User: What surface of bolA-like protein 3, from Eremoneura, does this nanobody cover?

Target: MSRLFSFLKNSKKFLVVPRLFAQTNGSEVSESNLVSILKNKFPKANVVEVEDISGGCGAMFKIFVETSEFEGNTVIKQHKMITEALKDQIKDMHGLTIQTSIPKVK

Starting nanobody: QVQLQESGGGLEQAGDSLRLSCAASGLTSSTYRMGWFRQAPGKEREFVAYINGKTGNTYYTNSVKGRFTISRDNAKNTVYLQMNSLKPEDTAVYYCARISRGVLIRPAEDYDYWGQGTQVTVSS

Co-folded model of the target and the binder:
Amino acid sequence: MSRLFSFLKNSKKFLVVPRLFAQTNGSEVSESNLVSILKNKFPKANVVEVEDISGGCGAMFKIFVETSEFEGNTVIKQHKMITEALKDQIKDMHGLTIQTSIPKVK
Amino acid sequence: QVQLQESGGGLEQAGDSLRLSCAASGLTSSTYRMGWFRQAPGKEREFVAYINGKTGNTYYTNSVKGRFTISRDNAKNTVYLQMNSLKPEDTAVYYCARISRGVLIRPAEDYDYWGQGTQVTVSS
């Protein structure tokens, strides 16, 4: 027990000072920040919804955008429109799932 | 376990207002994304309104936009549906529901917890 604590204490000054400093990058990527960017990119959107699926760490997101601005584009192109709008934020992500929809005319 | 309880339903006349409440209990971190649905006799349950309590996003089905307002009191863990300018077509059982994961807000099958429902009846 005490030898394990000594080992962990010896590694604590090595532990995570760069990690704590690196965690400030996550404060720029949030559900609210991504929603704001996407609403600016797609001002006609019916829905812009974002979920942080990494427990609030800003590392993994699900995104749904429904907008008429996707008309005439394949799903791949629709996803690219979203990733282009978020190109600076994606650099700090470990995962991103995108779902898109075009509003129905009925 | 998340438990949802609607209240505030009743009989109203066309043009009147009514406010529904949905009290949520259980895991509070999983109750910030809430929706209202309604089901008229012989019809499928349909999406009415959605709120994300973290982002402030609200979305409405077209038939209620401008008349209904969804809101949330985070201190009480309660979601409200303010229903103004009621029409006979608004007659239905109203359900509140919660999404714990996922970003599609309209399909009822994506909501994992539901209240028992409250009847709203609007006479002409």

Reply: It covers a stretch of the target's strands, where acidic Glu49, Glu51 and Glu66 lie among Val47, Lys62 and Phe64, plus neighboring helical residues Glu31 and Lys39. Numbering runs sequentially along each chain, without an antibody scheme. All structures and effects here are computed, and none is confirmed by experiment.

User: Taking the best design so far as the parent each time, what does V103G/L104F do?

Reply: It is expected to reduce affinity. In the parent's CDR3, Val103 lies against the target's Glu49 to Glu51 and Lys62 to Phe64, whereas glycine only grazes Glu51. Phe104 keeps leucine's contacts with the target's Phe64 and Gln99 and adds Lys62. Losing valine's packing may be the cost, though the swaps aren't separated.

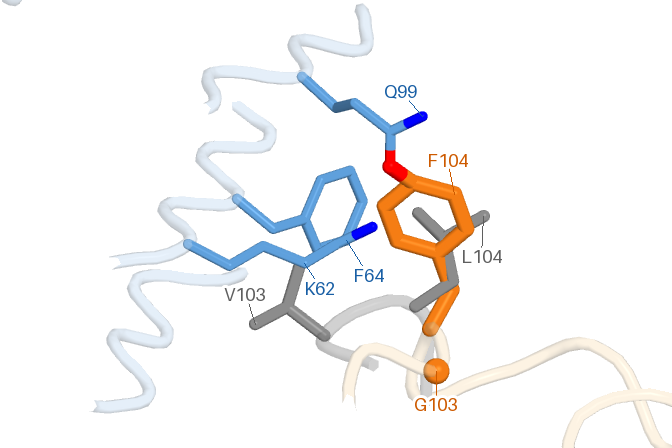
V103G/L104F near target Lys62, Phe64 and Gln99, with old side chains gray, new ones orange and target residues blue. Dashes in these pictures mark polar contacts in a single prediction; the discussion ignores those that don't recur across predictions.

User: What about Y32H/Y50R/R106Y?

Reply: This design is predicted to destabilize the complex severely, leaving no reliable binding arrangement. The parent's Tyr50, in CDR2, hydrogen-bonds to target Glu49, and its Arg106, in CDR3, forms a salt bridge with target Glu66. Changing either could matter more than changing Tyr32 in CDR1, which only brushes target Glu31.

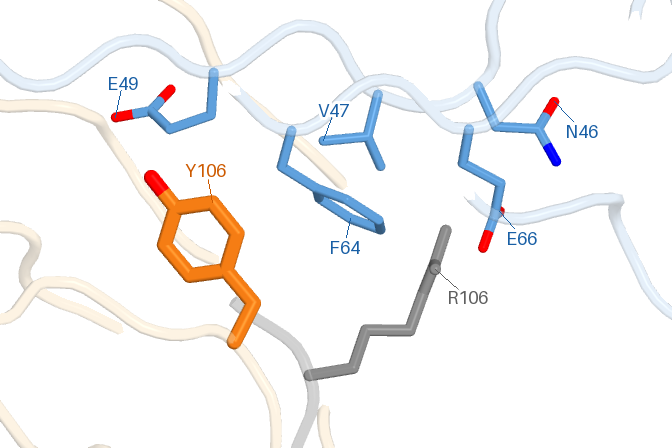
R106Y overlaid on the parent's pose, near target Val47, Phe64 and Glu66.

User: And Y32K/Y59D?

Reply: The pair is expected to reduce affinity sharply, and the nanobody's placement becomes uncertain. Its CDR2 Tyr59 normally rests against the target's Asn46 and Val47 and hydrogen-bonds to the Val48 backbone. Aspartate is shorter and brings negative charge to an acidic face, a plausible problem, although Lys32 may contribute.

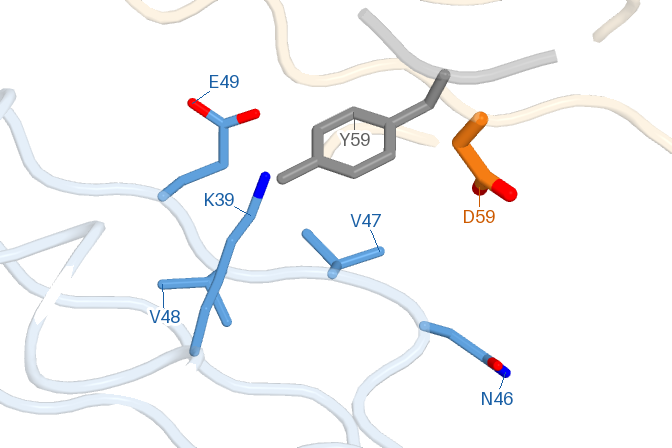
Y59D near target Asn46, Val47 and Val48.

User: How does R101K/V103K fare?

Reply: It is predicted to destabilize the complex greatly, with no dependable pose. The swap at CDR3 position 101 keeps a positive charge where the parent has one near target Lys62. The other puts a long, charged chain into valine's close-fitting site, also beside Lys62, and seems the likelier cause.

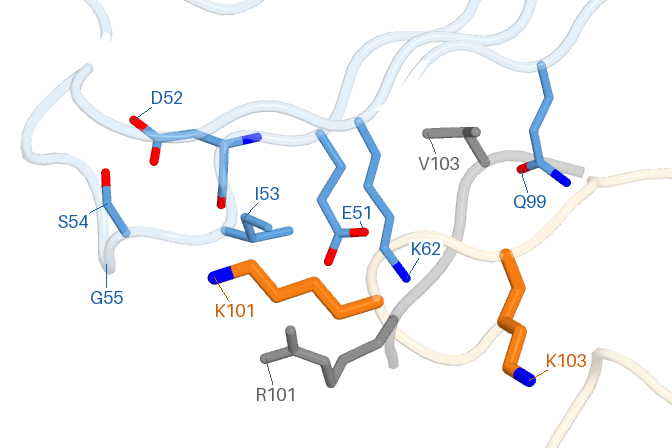
R101K/V103K overlaid on the parent's pose, near target Glu51 and Lys62.

User: What happens with N57L/I105V?

Reply: These swaps are expected to reduce affinity, and the nanobody sits differently. Its Asn57, in CDR2, hydrogen-bonds to the target's Lys39, Glu49 and Val48 backbone; leucine cannot, and leans against Glu49 and Glu51 instead. In CDR3, the shorter Val105 loses isoleucine's contact with target Val47.

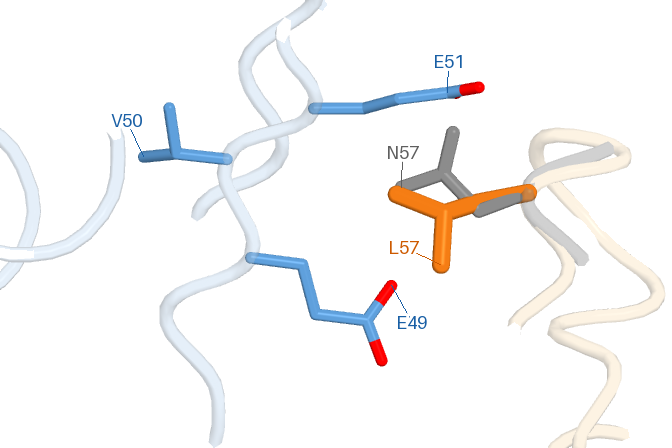
N57L near target Glu49, Val50 and Glu51, with the parent overlaid on the new pose.

User: What does V103I/L104E/I105F give?

Reply: Predicted affinity is about unchanged, so the parent stays. Ile103 keeps valine's contacts and also reaches target Gln99, which Glu104 gives up while still touching Phe64. Phe105 takes over against target Val47. Some binder contacts with target Glu51 fade, but keeping positions 103 and 105 hydrophobic may preserve the overall fit.

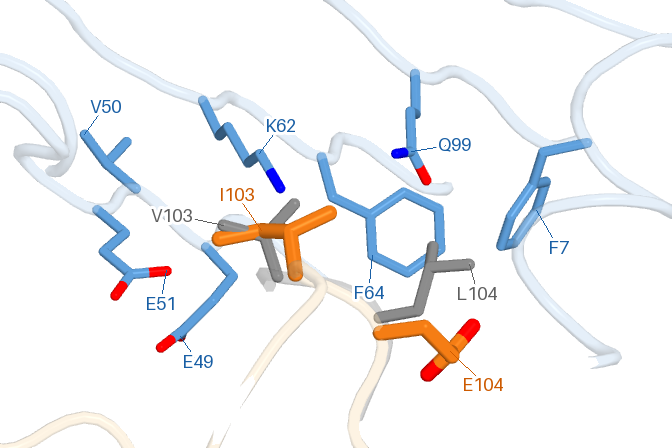
V103I/L104E near target Lys62, Phe64 and Gln99.

User: And Y59F/V103D?

Reply: A large drop in affinity is expected, with no well-defined complex. Phe59 lacks tyrosine's hydroxyl, the likely partner of the target's Val48 backbone. Asp103 would bury a negative charge near the target's Glu49 and Glu51. Either could do the damage.

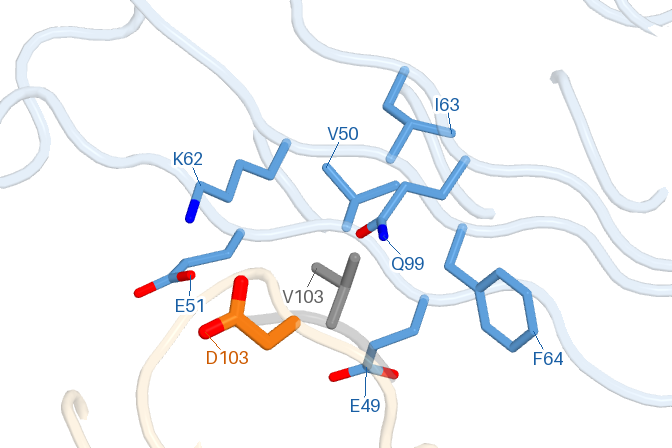
V103D overlaid on the parent's pose, near target Glu49, Glu51 and Phe64.

User: What about I99L/R106K/D110N?

Reply: The complex is predicted to be about as stable as before, and these swaps aren't kept. Lys106 maintains arginine's salt bridge with target Glu66, suggesting either positive side chain serves. CDR3 positions 99 and 110 make no lasting target contact before or after. The binder's Arg33 gains a salt bridge with target Glu49, without evident net benefit.

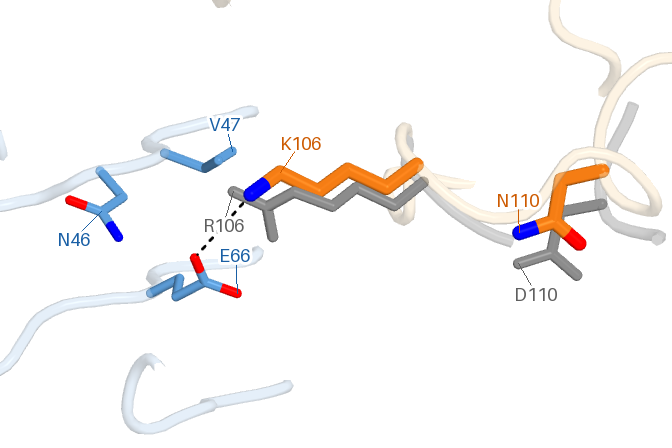
R106K/D110N, with target Asn46, Val47 and Glu66.

User: How about T55V/N57S/R106K?

Reply: This is expected to enhance affinity greatly, and it becomes the parent. In CDR2, Thr55 touches target Glu31, while its replacement valine meets Val35, a hydrophobic match on the helix. Ser57 keeps only asparagine's hydrogen bond to target Lys39. Lys106 still pairs with target Glu66, and the binder's Arg33 again bridges to Glu49. The new valine contact is an appealing explanation, but no design isolates it.

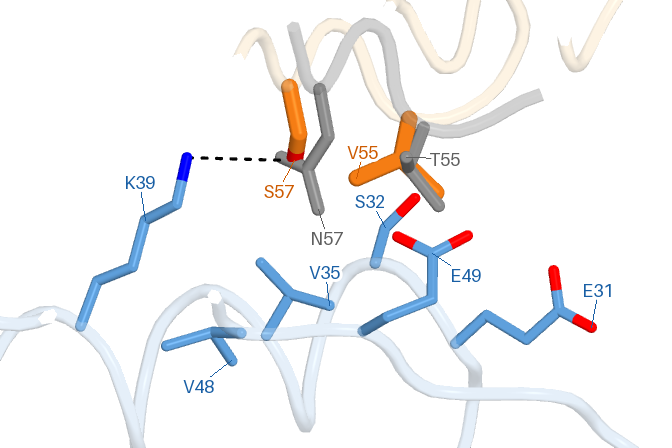
T55V/N57S near target Glu31, Val35 and Lys39.

User: What does S57R/S100G/R101K do from there?

Reply: It is predicted to destabilize the complex badly, and no trustworthy pose emerges. Arginine replaces the small serine that hydrogen-bonds to target Lys39, possibly bringing crowding and charge repulsion. The parent's Ser100 and Arg101 only skim target Glu51, though glycine could also loosen CDR3.

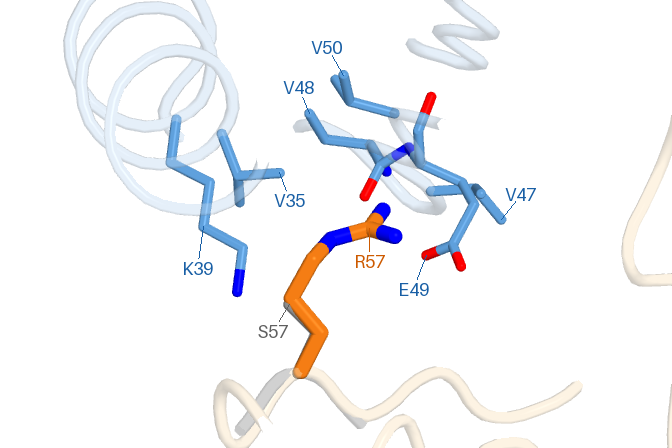
S57R overlaid on the parent's pose, near target Val35, Lys39 and Glu49.

User: And I105S alone?

Reply: That single swap is expected to reduce affinity drastically, leaving the docking unresolved. The parent's Ile105 nestles against the target's Val47 and Glu49. Small, polar serine offers little to pack with, so this position appears to need hydrophobic bulk.

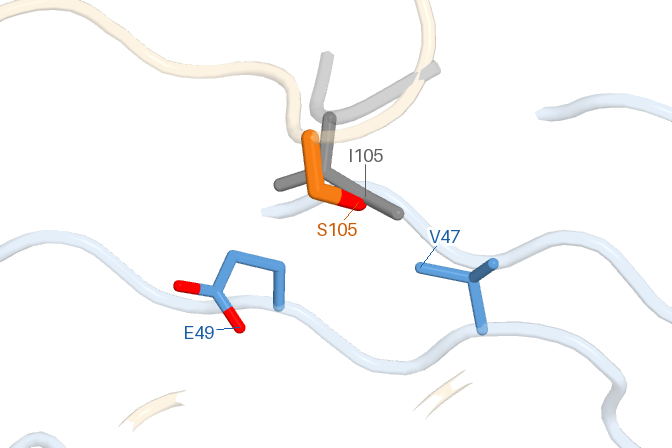
I105S overlaid on the parent's pose, near target Val47 and Glu49.

User: What about V55A/V103T/I105V?

Reply: Together they are predicted to destabilize the complex strongly, with no convincing arrangement. Ala55 offers less surface to target Val35, Thr103 puts a hydroxyl into the site by target Phe64, and Val105 has less reach toward target Val47. Each is modest, but the hydrophobic losses may add up.

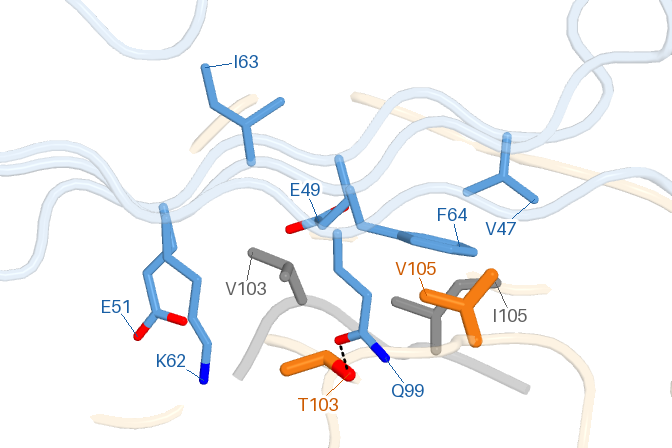
V103T/I105V near target Val47, Glu49 and Phe64.

User: How does Y50R/V103H turn out?

Reply: Expected affinity falls steeply, and the binding mode is unclear. Arg50 could in principle pair with target Glu49, but it gives up the tyrosine ring resting there. His103 is bulkier and more polar than the valine between the target's strands. Neither swap appears alone, so their shares are unknown.

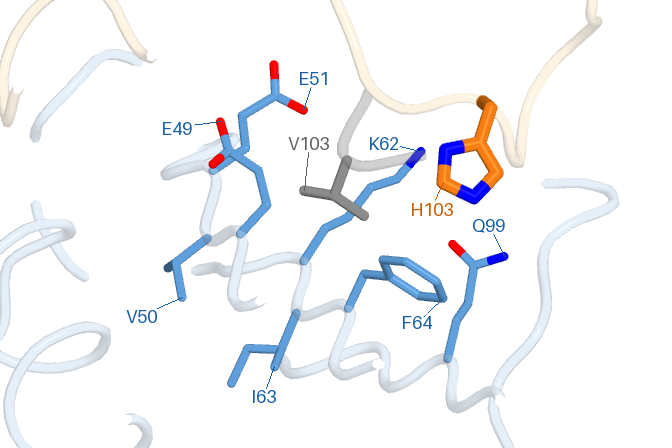
V103H overlaid on the parent's pose, near target Glu49, Lys62 and Phe64.

User: And D110N by itself?

Reply: It is expected to enhance affinity and is carried forward. Neither residue makes steady contact with the target, and the binder's Ser57 even loses its hydrogen bond to target Lys39, so contacts don't explain the gain. Shedding negative charge might help near an acidic surface, though the earlier combination containing this swap shows no benefit.

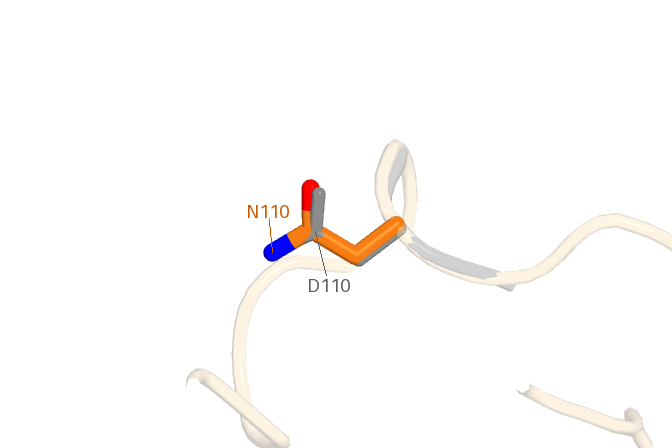
D110N, with no target residue close enough to draw.

User: What does Y32S/P107V do?

Reply: The pair is predicted to stabilize the complex and joins the parent. Ser32 gives up tyrosine's faint touch on target Glu31, while CDR3 position 107 stays off the target as either proline or valine. An effect on loop shape is possible, but the contacts offer no explanation.

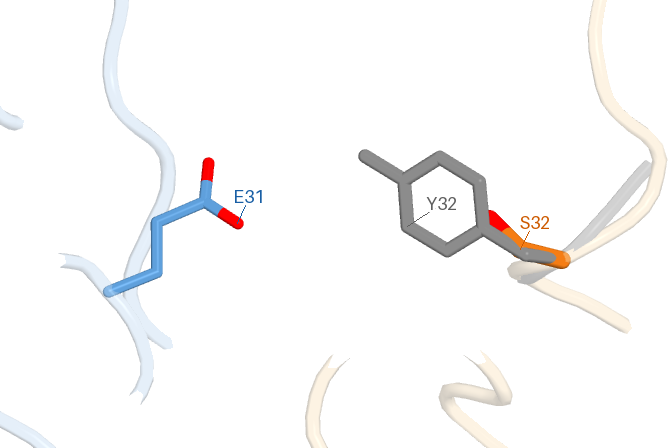
Y32S near target Glu31.

User: What about L104F on its own?

Reply: It is expected to reduce affinity. Phenylalanine touches the target's Phe64 and Gln99 just as leucine does, but the binder's Lys54 loses its salt bridge with target Glu31, and Val55 loses contact there too. The larger ring may nudge the nanobody enough to loosen CDR2.

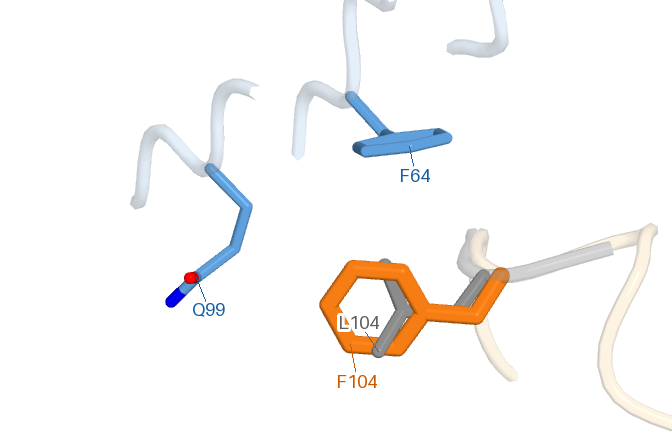
L104F near target Phe64 and Gln99.

User: And L104G?

Reply: This is predicted to destabilize the complex substantially. Glycine loses leucine's contacts with the target's Phe64 and Gln99, and the binder's Val55 slips off target Glu31. Position 104 seems to need a medium-sized side chain against Phe64, which also fits glutamate being tolerated in combination.

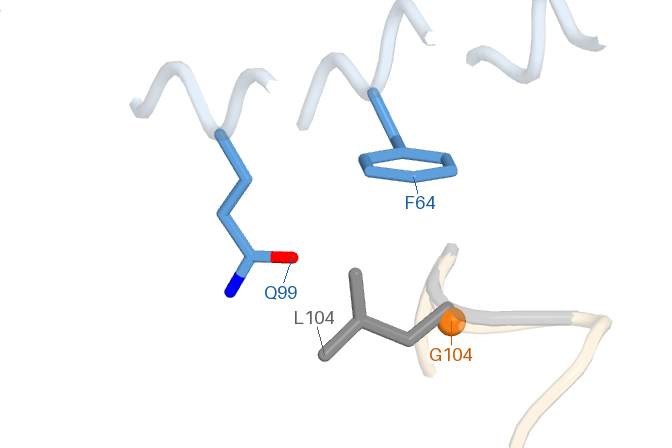
L104G near target Phe64 and Gln99.

User: What happens with K54D/K106L?

Reply: The swaps are expected to reduce affinity heavily, with no settled pose. The parent's Lys54 pairs with target Glu31, and its Lys106 with target Glu66. Aspartate would turn the first attraction into repulsion, and uncharged leucine cannot maintain the second.

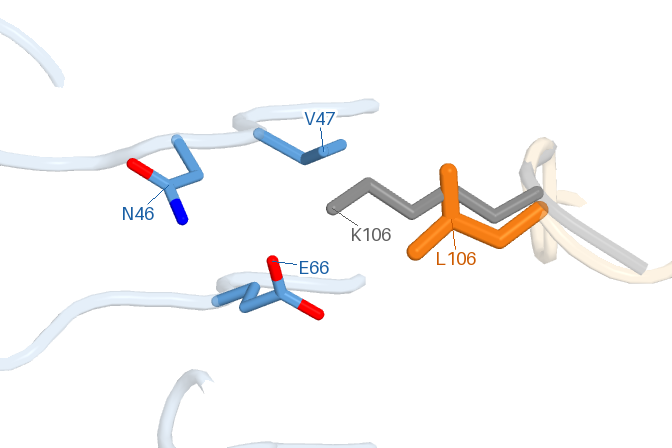
K106L overlaid on the parent's pose, near target Asn46, Val47 and Glu66.

User: And K106T?

Reply: It is predicted to destabilize the complex severely, again without a reliable placement. Short, neutral threonine cannot replace lysine's salt bridge with target Glu66. Since this swap stands alone, it supports a need for positive charge here, consistent with the tyrosine and leucine designs.

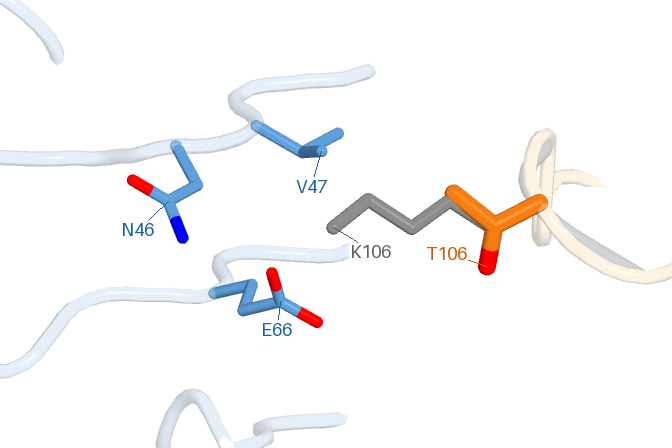
K106T overlaid on the parent's pose, near target Val47 and Glu66.

User: Which design is best overall?

Reply: The one carrying Y32S/T55V/N57S/R106K/P107V/D110N, which has a confidently modelled interface and is expected to enhance affinity greatly over the start.

Final nanobody: QVQLQESGGGLEQAGDSLRLSCAASGLTSSTSRMGWFRQAPGKEREFVAYINGKVGSTYYTNSVKGRFTISRDNAKNTVYLQMNSLKPEDTAVYYCARISRGVLIKVAENYDYWGQGTQVTVSS

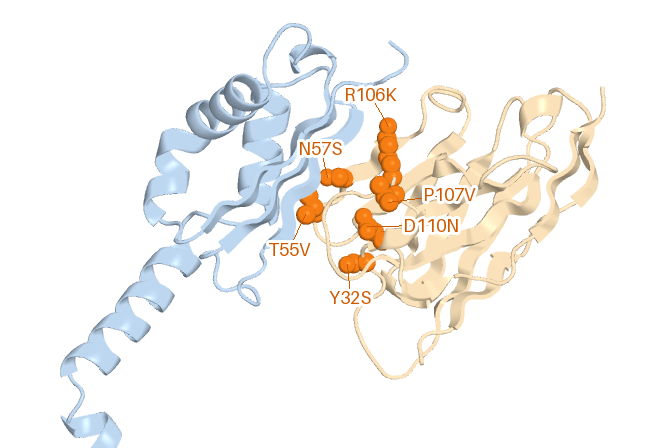
The whole final complex, with the target pale blue, the binder pale orange and side chains that differ from the start as orange spheres.

User: So what does this target want from a binder?

Reply: The predictions favor a hydrophobic CDR3 segment on the target's strands: valine or perhaps isoleucine at binder position 103, leucine at 104 against target Phe64, and a sizeable nonpolar residue such as isoleucine at 105 against target Val47. Positive side chains meet the surrounding acids, with binder Lys106 at Glu66, Arg33 at Glu49 and Lys54 at Glu31.

In CDR2, the favored design keeps Tyr50 and Asn52 hydrogen-bonded to target Glu49 and Tyr59 to the target's Val48 backbone, with Val55 against the helix and a small serine at 57. These preferences are less certain, since none is tested alone.

The predictions argue against shrinking 105 to serine, putting glycine or phenylalanine at 104, and removing the charge at 106. Charged or polar residues at 103 also look unfavorable, though they appear only alongside other swaps.